Nanobody variants against a ChsH2 zinc ribbon protein

The target was a bacterial ChsH2 rubredoxin-like zinc ribbon domain-containing protein.

Target sequence: MNRSGPIRIPFRYAAGETGSRFLVALRDDQRILGSRCTTCERVQCPASSFCPHCGGATPETVDVQPEGNLVSWTEIPGRGVYGLVRLEGADTALLHRLLGPSTTWAIGLRVRARFAEERTGSVCDIEGFEAMEGGRP

Starting nanobody, numbered sequentially: EVQLVESGGGLVQPGGSLRLSCAASGGTIDLHIMGWFRQAPGKEREFVAAIIVLFGETAYADSVKGRFTISADNSKNTAYLQMNSLKPEDTAVYYCAKMDWFFPSDWGQGTLVTVSS

Folding the sequences together gives this model.
Amino acid sequence: MNRSGPIRIPFRYAAGETGSRFLVALRDDQRILGSRCTTCERVQCPASSFCPHCGGATPETVDVQPEGNLVSWTEIPGRGVYGLVRLEGADTALLHRLLGPSTTWAIGLRVRARFAEERTGSVCDIEGFEAMEGGRP
Amino acid sequence: EVQLVESGGGLVQPGGSLRLSCAASGGTIDLHIMGWFRQAPGKEREFVAAIIVLFGETAYADSVKGRFTISADNSKNTAYLQMNSLKPEDTAVYYCAKMDWFFPSDWGQGTLVTVSS
């Protein structure tokens, strides 16, 4: 490898570093990381090497909370219920499985992450999101 | 593992349009985020657009907002990038990616777009 410089996949390398940081924090500490864009200052979650709002650099990682609000949801027959969840501290929504029957869900419902018991360094280290009971914080 | 095949690249004059396609096989795209990235010679690969396929939510880099539109057709297991008002600085190899959240897990081979008079 070393000619005129190594073959580079700079985006993959940058995504690998940021993605690895996110996945390690999720696996080892049950922490969910976002990243802050230096240009528009929005926080993306999960942390990423690019800002989906403006395309700017996102070098700083920040913690976001494992709870938030359901933005949208749908049921896929035979495959389960899925939603977009905006976690507290993030400006973007996270796509994941919703845990519970389809009669549970409404836009605006408060939800929290259920972490997998066995975590392997993947997005499935969050099993999905479940409804927060009581409604009172 | 999903295989992604891009098509639709080519030579186009400034101000012209192209539509890129990204056909997926070996898995479905509906539970994923599909993205388009581009890499000009000597530069790092950069984000262009993404779509959360199941919900239709889209995101764009500022440099292409208003000119490019990402979409997906679940029945064809295909994502698209409509590129309008093309400029010479849009010249690049365009890559489709399937993402677990924002972590690309599978990439296409790329399709070259050249914008030149």
């Amino acid at each position: 490898m070393n000619r005129s410089g190594p073959i580079r996949i700079p985006f993959r390398y940058a995504a690998g570093e940021t993605g690895s940081r996110f996945l390690v924090a999720l696996r080892d500490d049950q922490r969910i990381l976002g990243s802050r864009c230096t240009t528009c200052e929005r926080v993306q979650c999960p942390a990423s090497s690019f800002c989906p709002h403006c395309g700017g650099a996102t070098p700083e990682t920040v913690d976001v909370q494992p709870e938030g609000n359901l933005v949208s949801w749908t049921e896929i027959p035979g495959r389960g219920v899925y939603g977009l969840v905006r976690l507290e501290g993030a400006d973007t929504a996270l796509l994941h499985r919703l845990l519970g029957p389809s009669t549970t869900w409404a836009i605006g419902l408060r939800v929290r992450a259920r972490f997998a018991e066995e975590r392997t360094g993947s997005v499935c280290d969050i099993e999905g999101f479940e409804a927060m009971e009581g409604g009172r914080p | 593992e999903v295989q992604l095949v891009e098509s639709g690249g080519g030579l186009v004059q400034p101000g012209g349009s192209l539509r890129l396609s990204c056909a997926a096989s070996g898995g479905t795209i509906d539970l994923h985020i599909m993205g388009w990235f581009r890499q000009a010679p000597g530069k790092e690969r950069e984000f262009v657009a993404a779509i959360i396929v199941l919900f239709g939510e889209t995101a764009y880099a500022d440099s292409v907002k208003g000119r490019f539109t990402i979409s997906a057709d679940n029945s064809k297991n295909t994502a698209y990038l409509q590129m309008n008002s093309l400029k010479p600085e849009d010249t690049a190899v365009y890559y489709c990616a399937k993402m677990d959240w924002f972590f690309p897990s599978d990439w296409g081979q790329g399709t070259l777009v050249t914008v030149s008079s």

All structures and effects reported here were computed, not measured.

The first variant was L54Q/W101H/F103V. Binder Leu54 had packed against target Thr74, Ile76 and Tyr82, while Trp101 and Phe103 shared the target surface around Phe22, Pro46 and Val123. Carrying these substitutions, the binder was predicted to attach far less firmly. No reliable pose emerged, possibly because too much hydrophobic surface was removed at once.

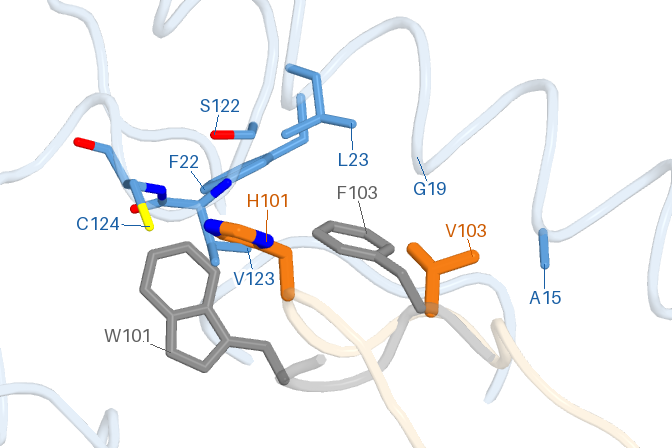
W101H/F103V laid onto the earlier pose near target Phe22, Leu23 and Val123, with old side chains gray, new ones orange and target residues blue. These views use one predicted model apiece and draw its polar contacts as dashes; some don't hold up in repeat predictions, and the text doesn't count them.

D30G removed a CDR1 side chain that had formed a salt bridge with target Arg79. The consequence for complex formation was a large predicted loss. Glycine made no steady contact, and binder Leu31 also lost touch with Arg79, suggesting that the charge pair helped hold this loop against the target.

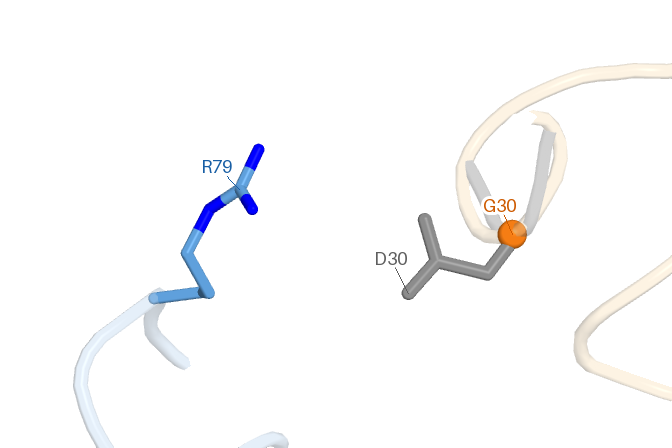
D30G beside target Arg79.

F102D/F103S/P104D altered CDR3, where Phe102 had rested on target Phe50 and Pro52, Phe103 on the patch around target Phe22, and Pro104 had grazed target Ala15. This variant lost much of its predicted affinity. It could not be placed with confidence; small polar and charged groups were probably poor partners for these nonpolar surfaces.

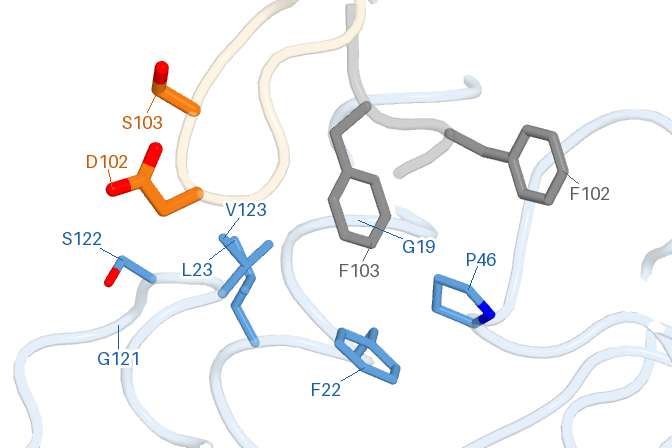
F102D/F103S laid onto the earlier pose near target Phe22, Leu23 and Pro46.

L31M/L54Y/D100N replaced the two leucines lying against target Ile76 and Tyr82, and an aspartate that touched target Val123. The binder was expected to hold much more weakly. With no dependable pose, the contacts could not show which substitution was responsible.

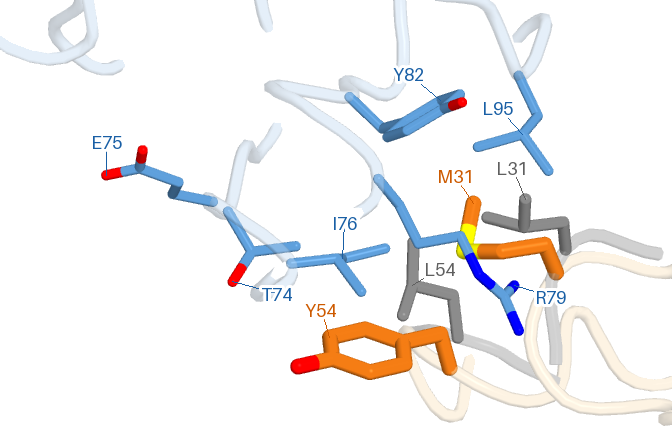
L31M/L54Y near target Thr74, Ile76, Arg79 and Tyr82.

L31F changed only the leucine that had packed against target Ile76, Arg79 and Tyr82. The modelled effect on binding was a large loss. Phenylalanine kept Ile76 and Arg79 but missed Tyr82, and the salt bridge from binder Asp30 disappeared. The ring seemed too bulky to fit without disturbing its neighbor.

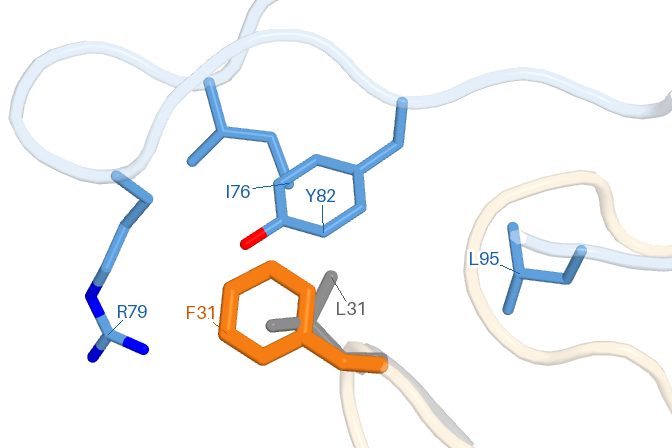
L31F among target Ile76, Arg79 and Tyr82.

I33T changed a CDR1 residue with no steady target contact. The variant gained predicted affinity and became the incumbent. Threonine made no lasting contact either, but binder Ile52 now reached target Leu95, and binder Ser105 met target Tyr13. The benefit was presumably indirect, perhaps through the way the loops settled.

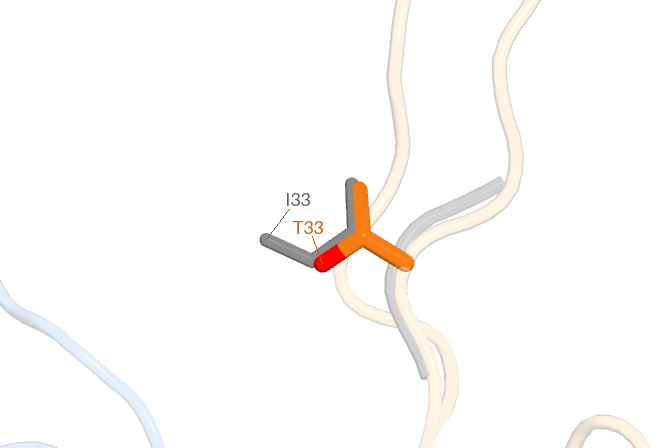
I33T, with no target residue close enough to be drawn.

L54T/F55L/W101M shrank Leu54, which lay on target Thr74, Ile76 and Tyr82; Phe55, which covered the strands around target Trp73 and Leu84; and Trp101, which packed near target Phe22 and hydrogen-bonded to the backbone of target Leu95. Predicted attachment was far weaker than the incumbent's. No credible pose remained, plausibly because CDR2 and CDR3 lost packing together.

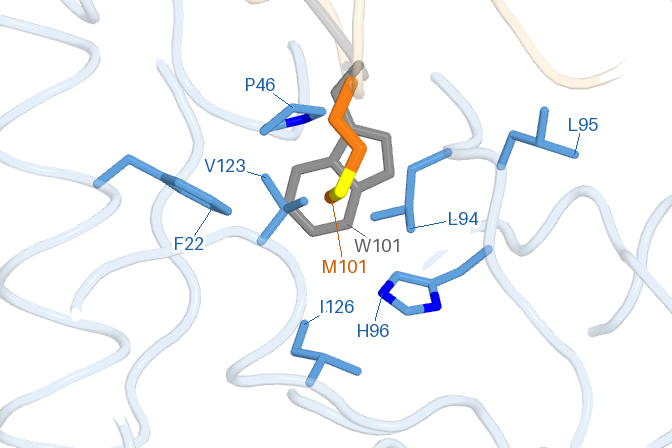
W101M near target Phe22, Pro46, Leu95 and His96.

L54M/D100Y/F102E again changed Leu54, along with Asp100, by now hydrogen-bonded to target Tyr13, and Phe102, on target Phe50 and Pro52. The computed result was a large loss in complex formation. The pose was uncertain. A charge facing Phe50 was a plausible liability, though its effect was not isolated.

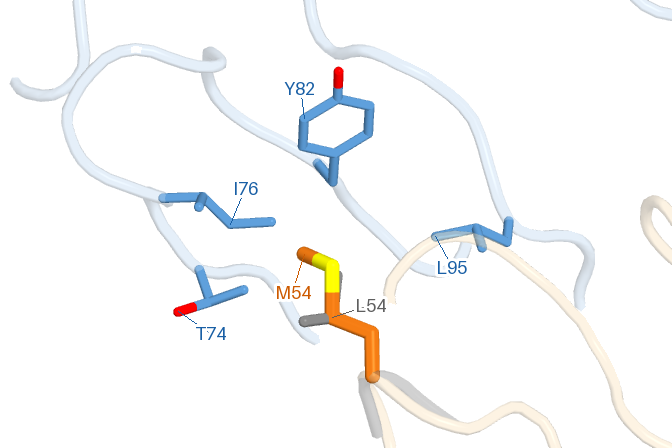
L54M laid onto the earlier pose near target Thr74, Ile76 and Tyr82.

L54F/F55Y/F103Y enlarged both CDR2 residues on the target's strands and added a hydroxyl to the ring lying against target Phe22 and Leu23. Predicted affinity fell steeply. Again there was no trustworthy pose, so crowding or buried hydroxyl groups could only be suspected.

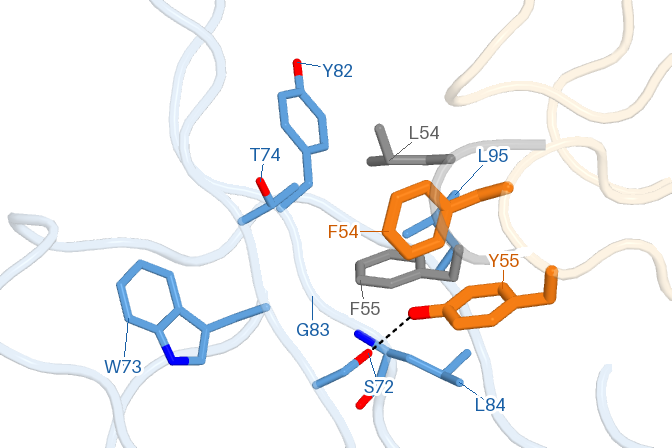
L54F/F55Y near target Trp73, Thr74, Tyr82 and Leu84.

F102Q/P104L/S105D replaced the ring on target Phe50 and Pro52, a proline whose backbone hydrogen-bonded to target Ala14, and a serine touching target Tyr13. With these, the binder was predicted to attach less firmly. Gln102 touched only target Ser48, Leu104 merely packed on Ala14, and Asp105 had no steady partner. Hydrogen bonds from binder Asp62 to target Cys54 and from binder Asp100 to Tyr13 also vanished, suggesting a wider loosening.

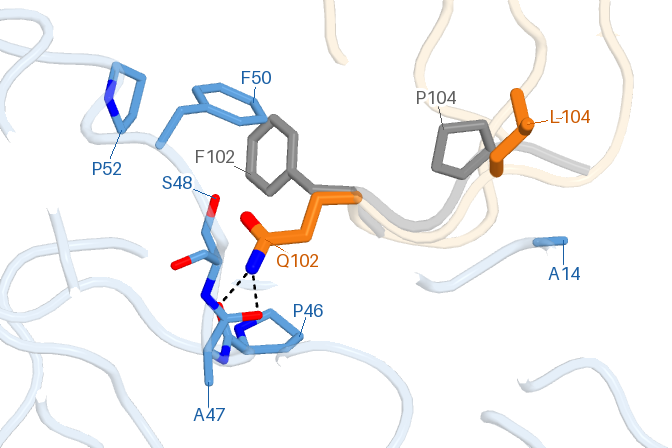
F102Q/P104L near target Ala14, Ser48, Phe50 and Pro52.

D100E lengthened the acid that had hydrogen-bonded to target Tyr13 and packed against it and Val123. The prediction showed essentially no difference in binding. Glutamate kept only the Tyr13 packing, so the other contacts apparently contributed little.

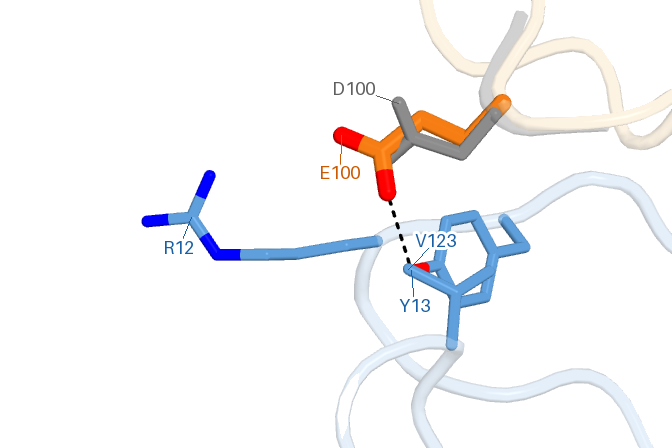
D100E near target Arg12, Tyr13 and Val123.

T28K/A59S/S105T changed three binder residues: Thr28 had brushed target Arg79, Ala59 sat on target Pro52, and Ser105 on target Tyr13. This variant gained predicted affinity and took over as the incumbent, retaining I33T. Ser59 and Thr105 kept the same partners, while Lys28 put a positive charge near Arg79, normally an unfavorable arrangement. These contacts did not explain the gain.

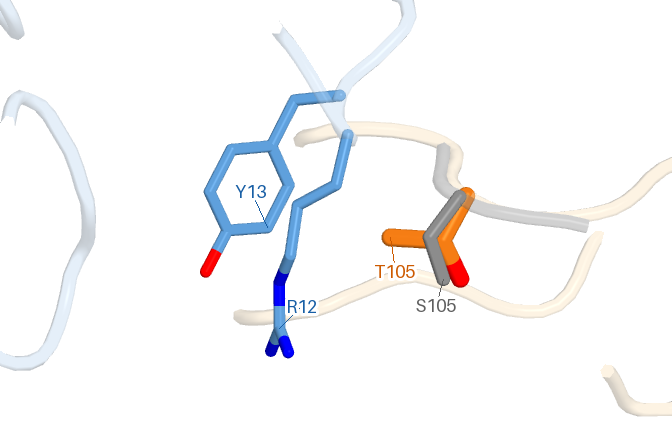
S105T beside target Arg12 and Tyr13.

L31Y/S59Q/D100V replaced the leucine on target Ile76, Arg79 and Tyr82, the serine on target Pro52, and an aspartate that now paired with target Arg12 as well as Tyr13. The binder was expected to attach far less firmly. Gln59 stayed on Pro52, Val100 exchanged polar bonds for packing on target Ile9, and binder Asp62 lost its backbone bond to target Cys54. Tyr31 missed Tyr82, as phenylalanine had, which made the ring a likely contributor.

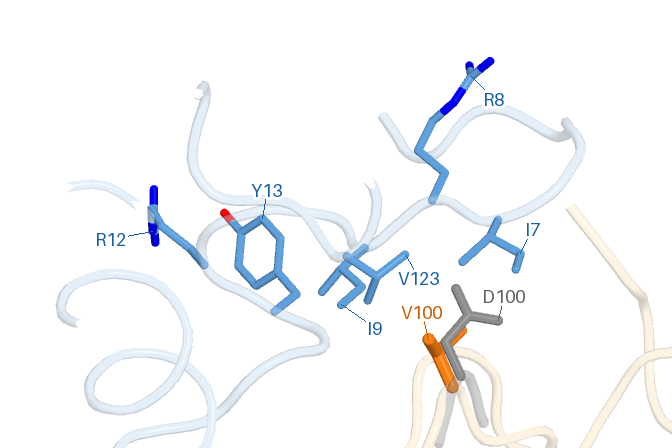
D100V near target Ile9, Arg12, Tyr13 and Val123.

W101G/F102W/F103I rearranged the aromatic core of CDR3. Trp101 had packed on target Phe22, Pro46, Leu94, His96 and Val123, Phe102 on target Phe50 and Pro52, and Phe103 on the patch around target Phe22 and Leu23. The outcome was a predicted gain in complex formation, and this variant became the incumbent.

Gly101 only grazed Pro46, but Trp102 kept Phe50 and Pro52, spread onto target Pro46, Ser48 and Thr92, and hydrogen-bonded to Thr92 and the backbone of target Cys45. Ile103 still covered Phe22 and Leu23. Binder Met99 reached Phe50 and binder Trp107 bonded to the backbone of target Ala14, while Asp100 lost its salt bridge to Arg12. Glycine may have given the loop room to seat the new tryptophan, but the substitutions were only tested together.

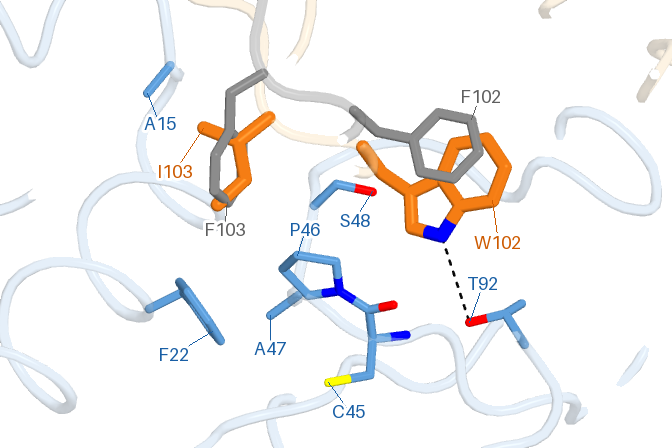
F102W/F103I among target Phe22, Cys45, Pro46, Ser48 and Thr92.

P104V replaced a proline whose backbone now hydrogen-bonded to that of target Ala15. The variant kept about the same predicted affinity, and the incumbent stayed. Valine preserved the bond, as might be expected of a main-chain contact.

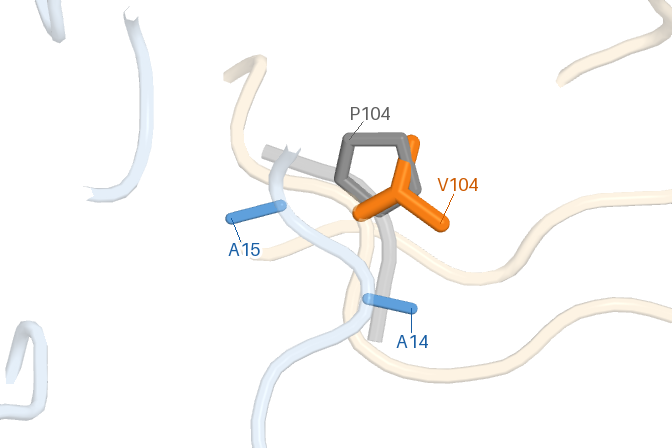
P104V beside target Ala14 and Ala15.

L31I swapped in an isomer of the leucine, which in this incumbent packed only on target Tyr82. The binder was predicted to attach about as firmly, and the substitution was not kept. Isoleucine held Tyr82, unlike the aromatic replacements, probably because its size matched. Binder Trp102 lost its hydrogen bond to target Thr92 at no evident cost.

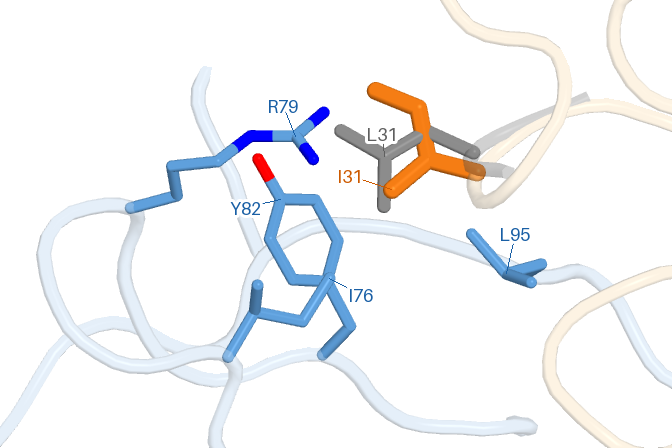
L31I near target Ile76, Arg79 and Tyr82.

F55L/D100Q/P104L changed the ring spanning target Ser72, Trp73, Thr74, Gly83, Leu84 and Leu95, the aspartate on target Val123, and the proline bonded to target Ala15. The computed consequence for binding was a loss. Gln100 and Leu104 kept those contacts, but Leu55 reached only Thr74 and Leu84, and binder Trp102 and Trp107 lost their bonds to the target backbone. Reduced coverage at position 55 was the likeliest cause, although it was not tested alone.

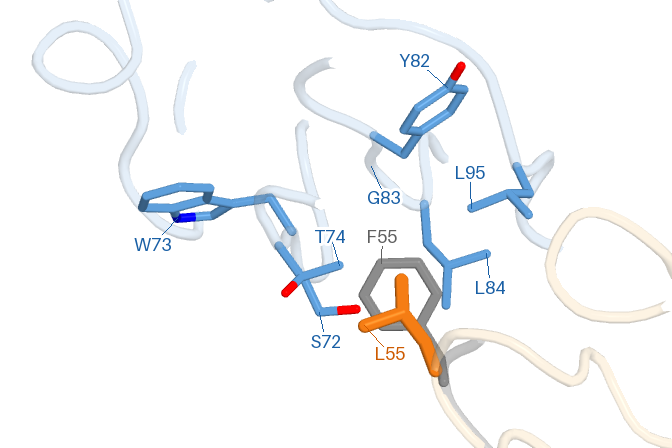
F55L near target Trp73, Thr74, Leu84 and Leu95.

E57K reversed the charge of a CDR2 residue that had packed on target Leu84. Predicted affinity was about unchanged, and the incumbent stood. Lysine made only glancing contact with Leu84, suggesting that neither charge nor packing mattered much here.

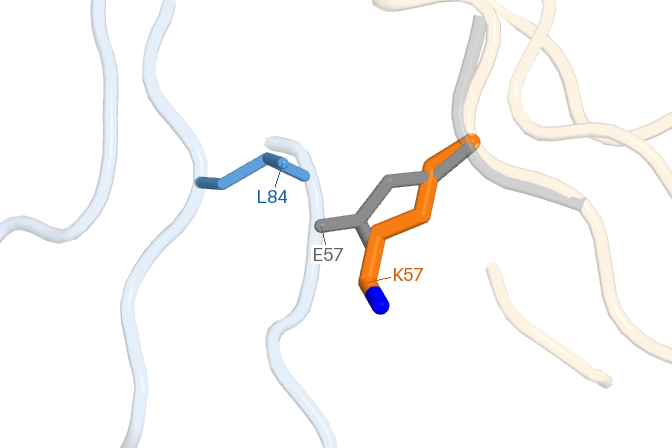
E57K beside target Leu84.

The best design overall combined I33T, T28K/A59S/S105T and W101G/F102W/F103I. It was predicted to bind far better than the starting nanobody, with a confidently modelled interface.

Final sequence: EVQLVESGGGLVQPGGSLRLSCAASGGKIDLHTMGWFRQAPGKEREFVAAIIVLFGETSYADSVKGRFTISADNSKNTAYLQMNSLKPEDTAVYYCAKMDGWIPTDWGQGTLVTVSS

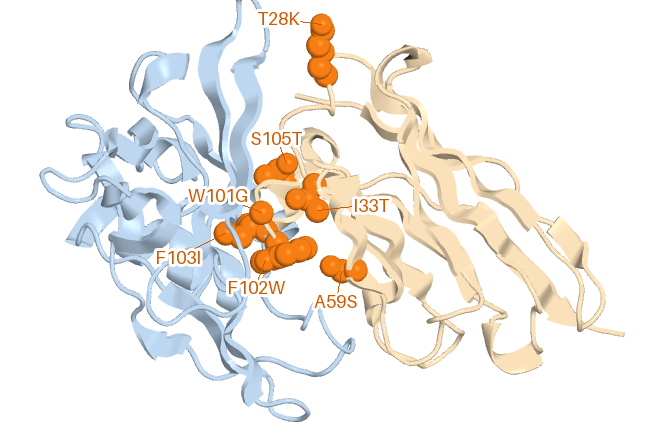
The final complex, with the target pale blue, the binder pale orange and side chains that differ from the start as orange spheres.

The predictions favored a largely hydrophobic binder surface. In CDR3, they favored tryptophan at 102, against target Pro46, Phe50 and Pro52, together with glycine at 101 and isoleucine at 103, facing target Phe22 and Leu23. In CDR2, they favored Leu54 and Phe55 on the target's strands, supported by Ile52. Every variant that changed 54 or 55 lost predicted affinity, though always with other substitutions present. In CDR1, they favored Asp30 opposite target Arg79, leucine or isoleucine at 31 against target Tyr82, and threonine over isoleucine at 33.

The binder's framework also took part, with Phe37 and Phe47 on target Phe50, and Asp62 and Lys65 bonded to the backbone of target Cys54 and His53, but these were never varied. Positions 57, 100 and 104 tolerated the single substitutions tried. The predictions argued against removing the acid at 30, placing a ring at 31, or putting small polar or charged side chains at 102 and 103.